# Side-chain changes in an antibody Fv directed at JST12_15005

The binder covers a largely hydrophobic helical face, the loop preceding it and nearby strands of its target, the putative regulatory protein JST12_15005 from Armatimonadota. All structures and all gains or losses in binding described here are computed, and none has been checked by experiment.

Target sequence, possibly one domain of the protein: MSPILNVGFNNYVVTDKVVALVSSESAPMRRMVQILRKEGKVIDATQGRRTRSVLFTSGDGIVLSAISQETLAKRLTGGDNTVGESEEDEE

Starting antibody Fv: VH: QVQLQQSGAELMKPGASVKISCKATGYTFTVLFIEWVKQRPGHGLEWIGEIFIGSAITHYNEKFKGKATFTADKSSNTAYMQLSSLTSEDSAVYYCARNRFLSPFAMGYWGQGTSVTVSS VL: DIKMTQSPSSMYASLGERVTITCKASQDLVDFLNWFQQKPGKSPKTLIYRASSLADGVPSRFSGSGSGQDYSLTISSLEYEDMGIYYCLQSYDYPRTFGSGTKLEIK

Folding the sequences together gives this model.
Amino acid sequence: MSPILNVGFNNYVVTDKVVALVSSESAPMRRMVQILRKEGKVIDATQGRRTRSVLFTSGDGIVLSAISQETLAKRLTGGDNTVGESEEDEE
Amino acid sequence: QVQLQQSGAELMKPGASVKISCKATGYTFTVLFIEWVKQRPGHGLEWIGEIFIGSAITHYNEKFKGKATFTADKSSNTAYMQLSSLTSEDSAVYYCARNRFLSPFAMGYWGQGTSVTVSS
Amino acid sequence: DIKMTQSPSSMYASLGERVTITCKASQDLVDFLNWFQQKPGKSPKTLIYRASSLADGVPSRFSGSGSGQDYSLTISSLEYEDMGIYYCLQSYDYPRTFGSGTKLEIK
């Protein structure tokens, strides 16, 4: 398992610090993101693209990614982490 | 191990207020919502609302605004729900629940429940 | 509010039978649908997350399926310990809403 996870646009998260990985599409999730953004607890790795997943970290914050939770989960479970760019929602 | 421990059963008189606690242990996430759920016989499960422990920001089901008030103590990872102006309609088992790894808001962990009985 | 129509409200089934319980939502949930089991006198136990993901410690005879507005919980081969009340929950929009429950009993 790679010690770092590519979350898109050459942004990386330390794999051991990822606690949860979820879709961002629900109203409760969007509200949580808004709350945490106002508190300065959001690392935005989307480059302005549509957020597809939210990574919860063992620290105080979350990471937003334009890569789907399915793709990131594959990378975490021993999948191909060699791609340096977001790919799933870049169509 | 994630556990939610709720305060004990309450026997209350009409018009009183009661405060139920829900202490989370085994906590590994910095983002913690506590969900509150009501269960009456024959009425199934009803979502009362939620509180984000970190900032004490709340969201209530409109049906329960004015009835339920949420507070939290983030230093002890404890959420509280106060029920005011109790009536027999408030007699129920009240659960707290929290999110689970990989599925926040899914109520992956449930407290043991707190029975509130309002005598008439 | 998103309305959750759960069916049947109760059912009898035989040991080893395949059992299916359904929830229909009044709008697309984008798979933000969970299933719970509640045995008498116990707290609800989470069976399925995100429409189809099996929770830790839940037997593999349980599965979730569906998308959009239509979701199902299936028990492939019913066992005595599966008796109880089953609920679905949508977590797509506020307020969160449960189905009315399905009571499952063995003949």
């Amino acid at each position: 398992m790679s010690p770092i996870l590519n979350v898109g646009f050459n942004n990386y998260v330390v794999t051991d610090k990822v606690v949860a990985l979820v879709s961002s599409e629900s109203a409760p999730m969007r509200r949580m993101v808004q709350i945490l953004r106002k508190e300065g607890k959001v690392i935005d790795a989307t480059q302005g693209r549509r957020t597809r997943s939210v990574l919860f970290t063992s620290g105080d914050g979350i990471v937003l990614s334009a890569i789907s939770q399915e793709t990131l989960a594959k990378r975490l479970t021993g999948g191909d982490n060699t791609v340096g760019e977001s790919e799933e929602d870049e169509e | 191990q994630v556990q939610l421990q709720q305060s004990g059963a309450e026997l209350m008189k009409p018009g009183a207020s009661v405060k139920i606690s829900c202490k989370a242990t085994g906590y590994t996430f910095t983002v913690l919502f506590i969900e509150w759920v009501k269960q009456r016989p024959g009425h199934g499960l009803e979502w009362i609302g939620e509180i984000f422990i970190g900032s004490a920001i709340t969201h209530y089901n409109e049906k329960f605004k004015g009835k339920a008030t949420f507070t939290a103590d983030k230093s002890s990872n404890t959420a509280y729900m106060q029920l005011s102006s109790l009536t027999s309609e408030d007699s129920a088992v009240y659960y707290c629940a929290r999110n689970r790894f990989l599925s926040p808001f899914a109520m992956g962990y449930w407290g043991q429940g707190t029975s509130v009985t309002v005598s008439s | 509010d998103i309305k959750m129509t759960q069916s049947p409200s109760s059912m009898y089934a035989s040991l080893g039978e395949r059992v299916t319980i359904t929830c229909k939502a009044s709008q697309d949930l984008v798979d933000f649908l969970n299933w719970f089991q509640q045995k008498p006198g116990k707290s609800p136990k989470t069976l399925i997350y995100r429409a189809s993901s099996l929770a830790d410690g839940v037997p593999s005879r349980f599965s979730g399926s569906g998308s959009g507005q239509d979701y199902s919980l299936t028990i492939s081969s019913l066992e005595y310990e599966d008796m109880g009340i089953y609920y679905c929950l949508q977590s797509y929009d506020y307020p969160r809403t449960f189905g009315s429950g399905t009571k499952l009993e063995i003949k």

Numbering is sequential along each chain, and binder residues are marked heavy or light. Initially, the heavy chain covers target Met29, Met32, Ile35 and Leu36 on the helix and reaches the strands, while the light chain lies around target Glu25 to Pro28. Each candidate derives from, and is compared with, the best design so far, called the reference.

(1) Heavy F33Y/F52Y is a better predicted binder and becomes the reference. Both rings acquire a hydroxyl. Heavy residue 33 loses steady contact with target Met32, while heavy residue 52, in CDR-H2, shifts from target Ile35 and Leu36 to Met32 and Ile35. Heavy Leu32 takes up target Leu36, heavy Ser55 engages target Glu39 more fully, and heavy Val31 leaves target Phe56. The pair may seat the loops better along the helix.

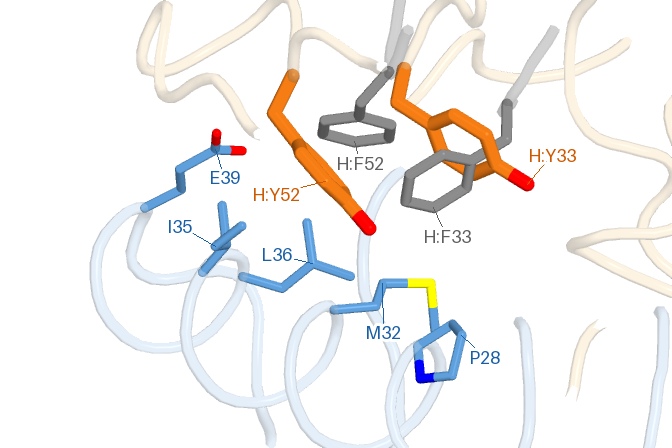
Heavy F33Y/F52Y, with old side chains gray, new ones orange and target residues, including Met32, Ile35 and Leu36, blue. Dashes in these pictures mark polar contacts in a single prediction; the text counts only contacts that most of the models share.

(2) Heavy S55H with light Y92I ranks far lower. In the reference, heavy Ser55 hydrogen-bonds to target Glu39, and light Tyr92 rests against target Ser26 while pairing its backbone with that of Ala27. The candidate cannot be placed reliably, so crowding by histidine and loss of the flat tyrosine ring are only possible causes.

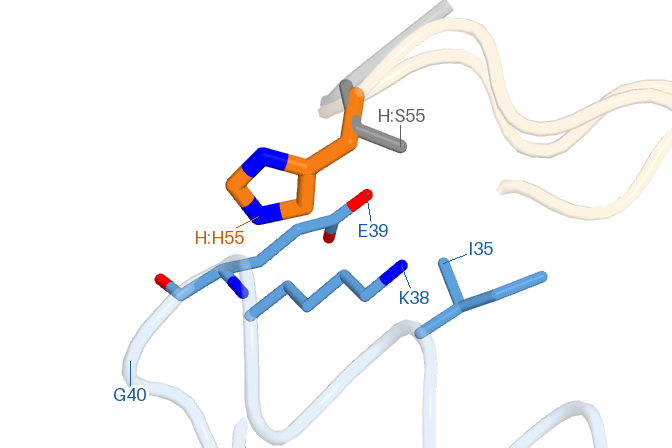
Heavy S55H, overlaid on the reference pose, near target Ile35, Lys38 and Glu39.

(3) Light R50T/Y94R is predicted to be severely damaging. Light Arg50 only grazes target Ser23, whereas light Tyr94, in CDR-L3, covers target Ala27, Pro28 and Arg31. No dependable binding geometry emerges. Replacing the ring with a positive charge beside target Arg31 is a plausible liability.

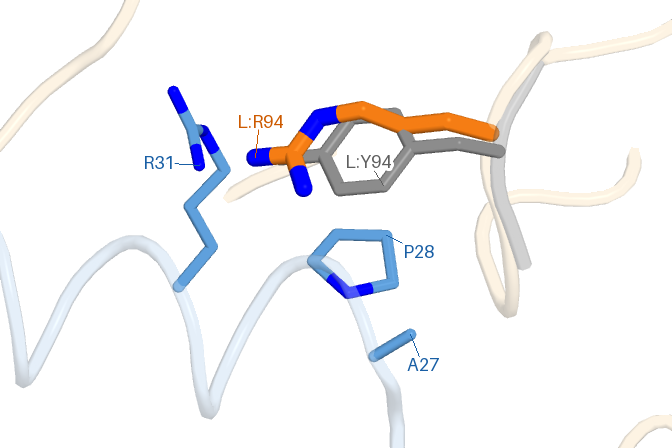
Light Y94R, overlaid on the reference pose, beside target Ala27, Pro28 and Arg31.

(4) With heavy Y52E and light Y94T, predicted binding is greatly reduced. Two rings leave the target helix, one from Met32 and Ile35, the other from Ala27, Pro28 and Arg31. The new contacts are uncertain, but glutamate probably suits the hydrophobic patch poorly, and threonine offers much less surface than tyrosine.

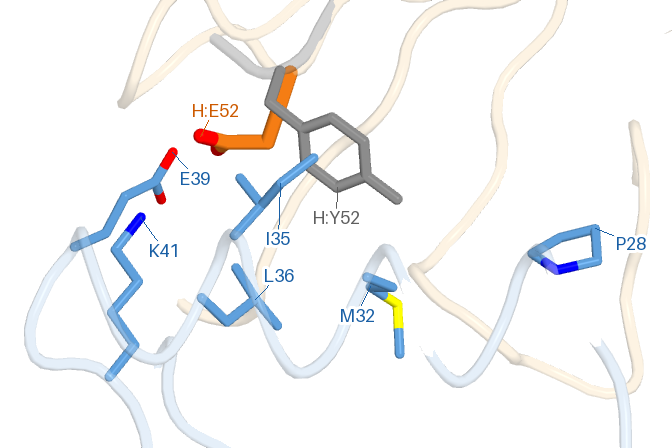
Heavy Y52E, overlaid on the reference pose, near target Met32, Ile35 and Glu39.

(5) Heavy T58E with light Y92F is a much poorer predicted binder. In the reference, heavy Thr58 forms a backbone hydrogen bond with target Arg31, and light Tyr92 meets target Ser26 and Ala27. Backbone bonds could in principle survive, and phenylalanine retains the ring, so these contacts do not explain the result. The candidate's own placement is unresolved.

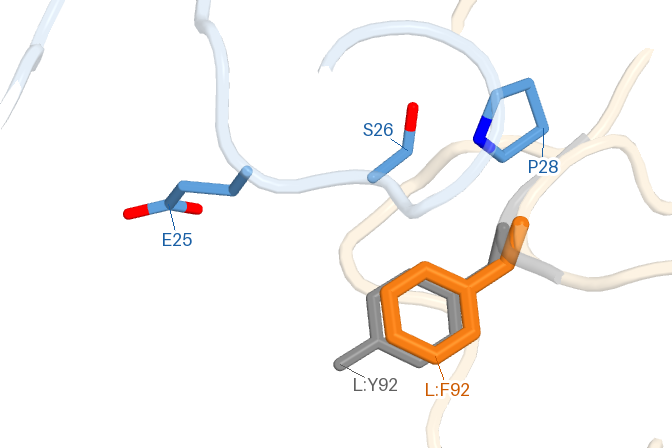
Light Y92F, overlaid on the reference pose, near target Glu25, Ser26 and Pro28.

(6) Heavy F29S/F101S ranks higher, and both changes are carried forward. Heavy Phe29 only brushes target Val19, while heavy Phe101, in CDR-H3, lies against target Val19 and Phe56. Neither serine makes a steady contact. Both rings thus appear dispensable, although no new contact accounts for the gain.

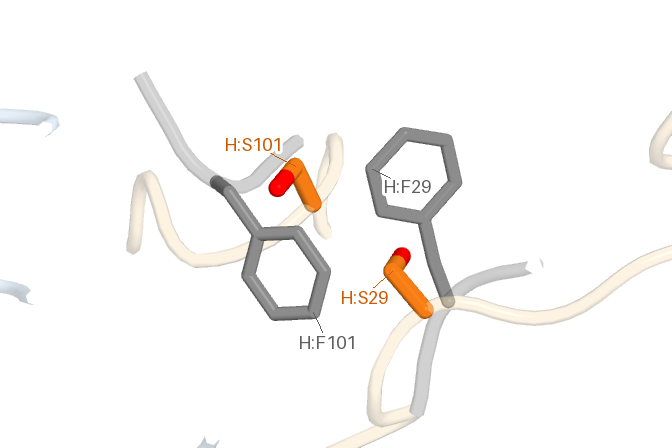
Heavy F29S/F101S, with the old binder laid onto the new pose and no target residue near enough to draw.

(7) Heavy Y52M/S55K sharply reduces predicted binding. Heavy Tyr52 covers target Met32 and Ile35, and in this reference heavy Ser55 only skims target Ile35 and Glu39. Lysine might be expected to pair with that glutamate, but no trustworthy complex results. Its length, the loss of the neighbouring ring, or both may be responsible.

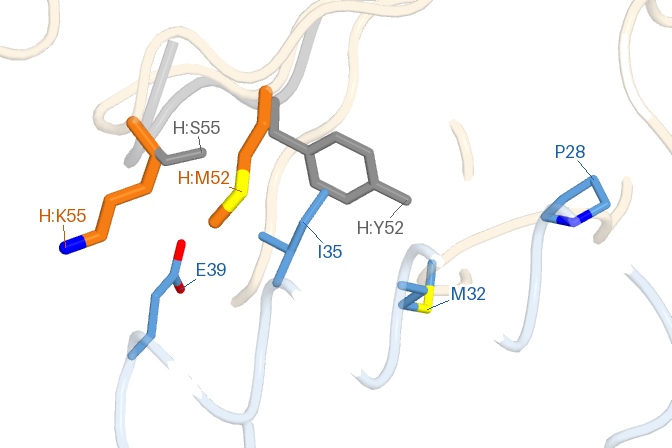
Heavy Y52M/S55K, overlaid on the reference pose, near target Met32, Ile35 and Glu39.

(8) Heavy Y33L/I57S is predicted to be tolerated, ranking about level, and the reference stays. Heavy Tyr33, by now back against target Met32, gives way to a leucine that scarcely reaches it. Heavy Ser57 keeps the isoleucine's contact with target Ile35. A new salt bridge between heavy Glu50 and target Arg31 may offset the reduced hydrophobic surface.

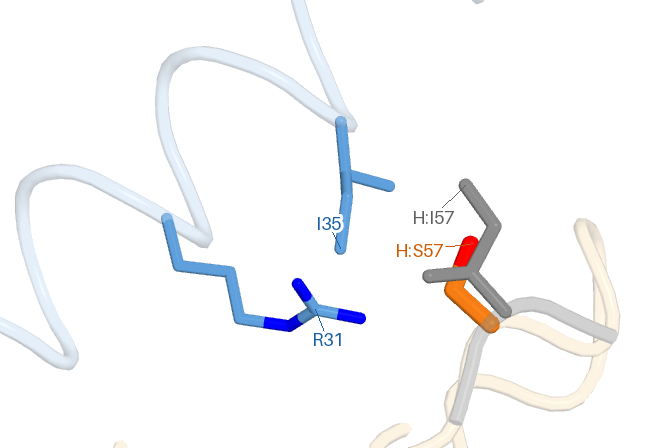
Heavy I57S beside target Arg31 and Ile35.

(9) Light V30K/F32W improves predicted binding and gives the next reference. In CDR-L1, light Lys30 lies along target Glu25, which valine hardly reaches. Light Phe32 contacts target Ser23 and Ser26, whereas tryptophan covers Ser26 and Met29 and hydrogen-bonds to the Glu25 backbone. Heavy Tyr52 also regains target Leu36. Complementary charge and a larger ring bearing a hydrogen-bond donor could each contribute.

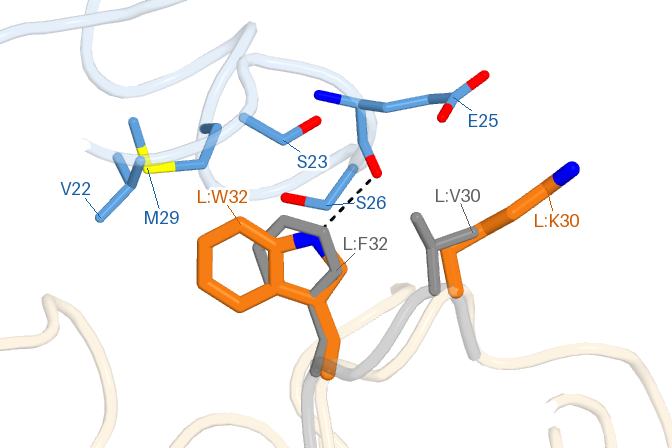
Light V30K/F32W beside target Glu25, Ser26 and Met29.

(10) For heavy S101A with light S91D, predicted binding is essentially unchanged, and neither change is kept. Heavy residue 101 loses a faint contact with target Val19, and light residue 91 stays at the margin of target Ser26 and Pro28. Among other shifts, heavy Phe105 trades target Pro28 and Met29 for Val22, and light Arg96 reaches target Pro28. Gains and losses may roughly cancel.

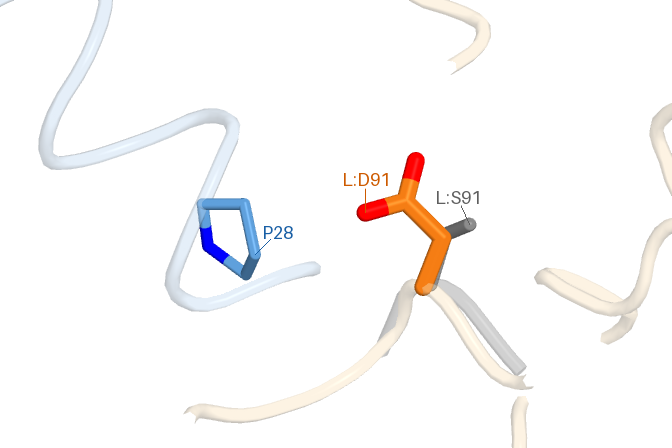
Light S91D beside target Pro28.

(11) Heavy S55L with light K30S ranks far below the reference. Leucine lacks the hydroxyl that heavy Ser55 can offer target Glu39, and serine lacks the reach and charge of light Lys30 beside target Glu25. Polar contacts at both ends of the site are plausibly weakened, though the modelled complex is too uncertain to show it.

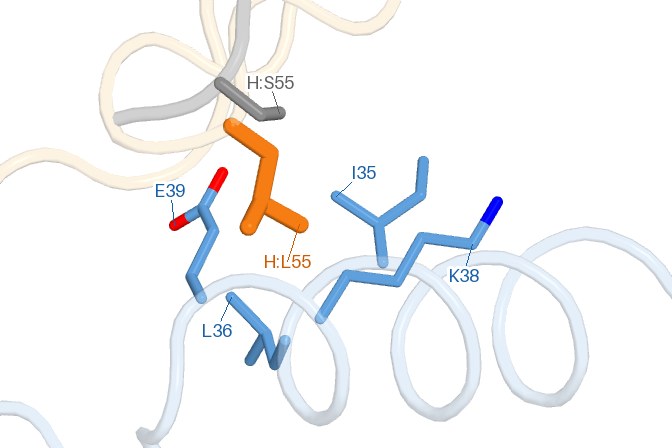
Heavy S55L, overlaid on the reference pose, near target Ile35, Leu36 and Glu39.

(12) Heavy G54F with light Y94I is predicted to be strongly damaging. Heavy Phe54 remains peripheral, like the glycine, only brushing target Glu39 and now Lys41. Light Ile94 retains target Arg31 but gives up Ala27 and Pro28. Heavy Val31 replaces heavy Leu32 and Tyr52 on target Leu36, and light Arg50 leaves target Val22. Disturbed packing in either chain could underlie the loss.

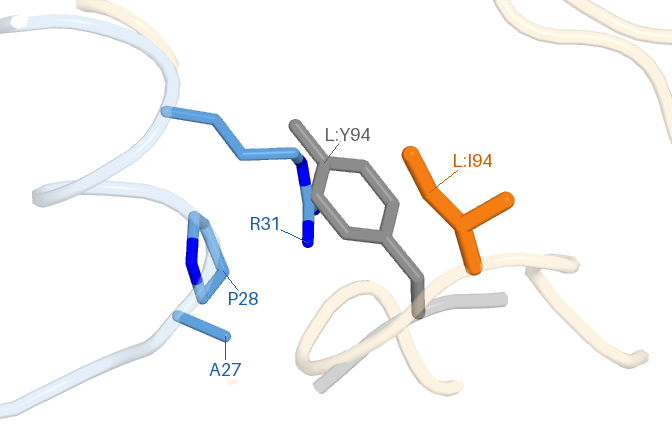
Light Y94I beside target Ala27, Pro28 and Arg31.

(13) Light Y94T alone yields a much poorer predicted binder. Threonine still contacts target Arg31 and adds a hydrogen bond to it, and heavy His59 also meets that arginine. However, the tyrosine's contacts with target Ala27 and Pro28 disappear. This isolated change suggests that a broad ring over the start of the helix is worth more than an extra polar bond, consistent with candidates 3, 4 and 12.

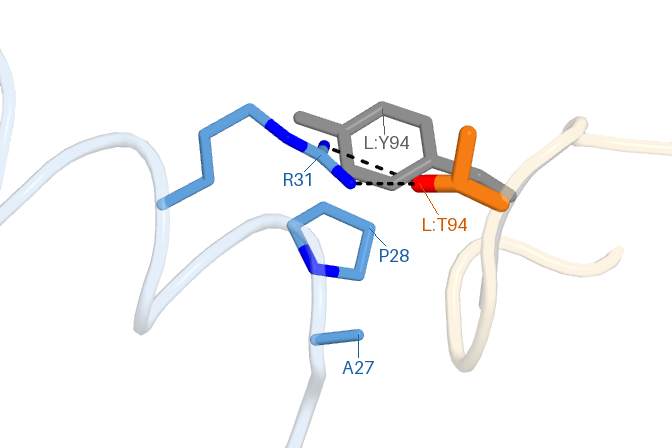
Light Y94T beside target Ala27, Pro28 and Arg31.

(14) Heavy I57G/F105P ranks far lower. In the reference, heavy Ile57 meets target Ile35, and heavy Phe105 sits among target Pro28, Met29 and Met32. The candidate has no reliable placement. Proline removes a central ring and may bend CDR-H3, while glycine may loosen CDR-H2. Tolerance of heavy Ser57 in candidate 8 makes proline the likelier cause, without proving it.

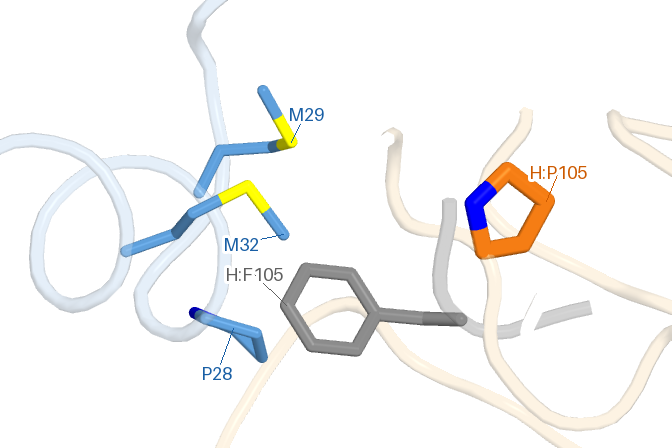
Heavy F105P, overlaid on the reference pose, near target Pro28, Met29 and Met32.

(15) Heavy L102G is predicted to be advantageous and is retained. In this reference the CDR-H3 leucine makes only glancing contact with target Val19, Ala20 and Val22. Glycine does likewise and also approaches target Phe56. These contacts do not explain the gain, although a smaller, more flexible residue might let the loop settle more easily against the strands.

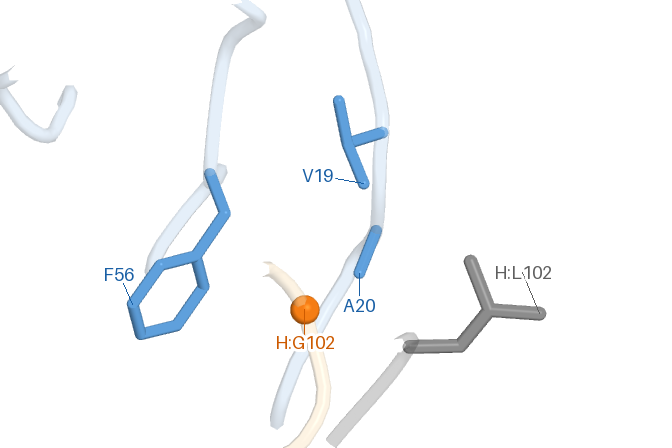
Heavy L102G beside target Val19, Ala20 and Phe56.

(16) With heavy S55L/G102V, predicted binding is much reduced. The changes replace heavy Ser55, hydrogen-bonded to target Glu39, and put a branched side chain where heavy Gly102 skirts the target strands. The new contacts cannot be assigned with confidence. Heavy S55L is shared with candidate 11, which casts suspicion on it, but valine could also strain CDR-H3.

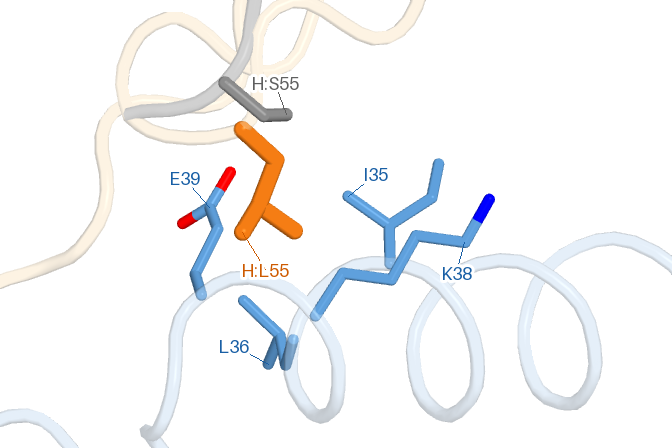
Heavy S55L, overlaid on the reference pose, near target Ile35, Lys38 and Glu39.

Candidate 15 is the best design overall. It carries heavy F29S/F33Y/F52Y/F101S/L102G and light V30K/F32W, and ranks far higher than the starting Fv, with an interface predicted at moderate confidence.

Final sequence: VH: QVQLQQSGAELMKPGASVKISCKATGYTSTVLYIEWVKQRPGHGLEWIGEIYIGSAITHYNEKFKGKATFTADKSSNTAYMQLSSLTSEDSAVYYCARNRSGSPFAMGYWGQGTSVTVSS VL: DIKMTQSPSSMYASLGERVTITCKASQDLKDWLNWFQQKPGKSPKTLIYRASSLADGVPSRFSGSGSGQDYSLTISSLEYEDMGIYYCLQSYDYPRTFGSGTKLEIK

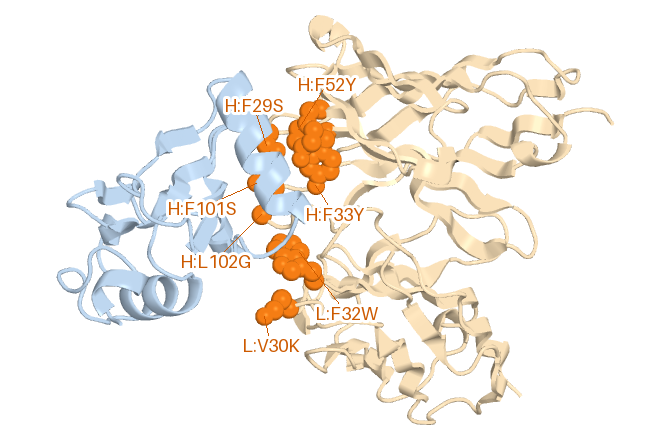
The whole final complex, with the target pale blue, the binder pale orange and side chains that differ from the start as orange spheres.

The predictions favor aromatic side chains along the target helix: light Tyr94 on target Ala27, Pro28 and Arg31, heavy Phe105 on target Pro28, Met29 and Met32, and heavy Tyr52 on target Met32 and Ile35. Of these, only light Tyr94 is tested alone. At the preceding loop, the favored design pairs light Lys30 with target Glu25 in a salt bridge, while light Trp32 and Tyr92 supply rings and hydrogen bonds to the target backbone. At the helix's far end, it keeps the small, polar heavy Ser55 on target Glu39. Beside the strands, where heavy Pro104 provides packing, small residues are favored at heavy positions 101 and 102.

The predictions argue most directly against removing the ring of light Tyr94. On the weaker evidence of paired changes, they also discourage larger residues at heavy position 55 and non-aromatic ones at heavy positions 52 and 105.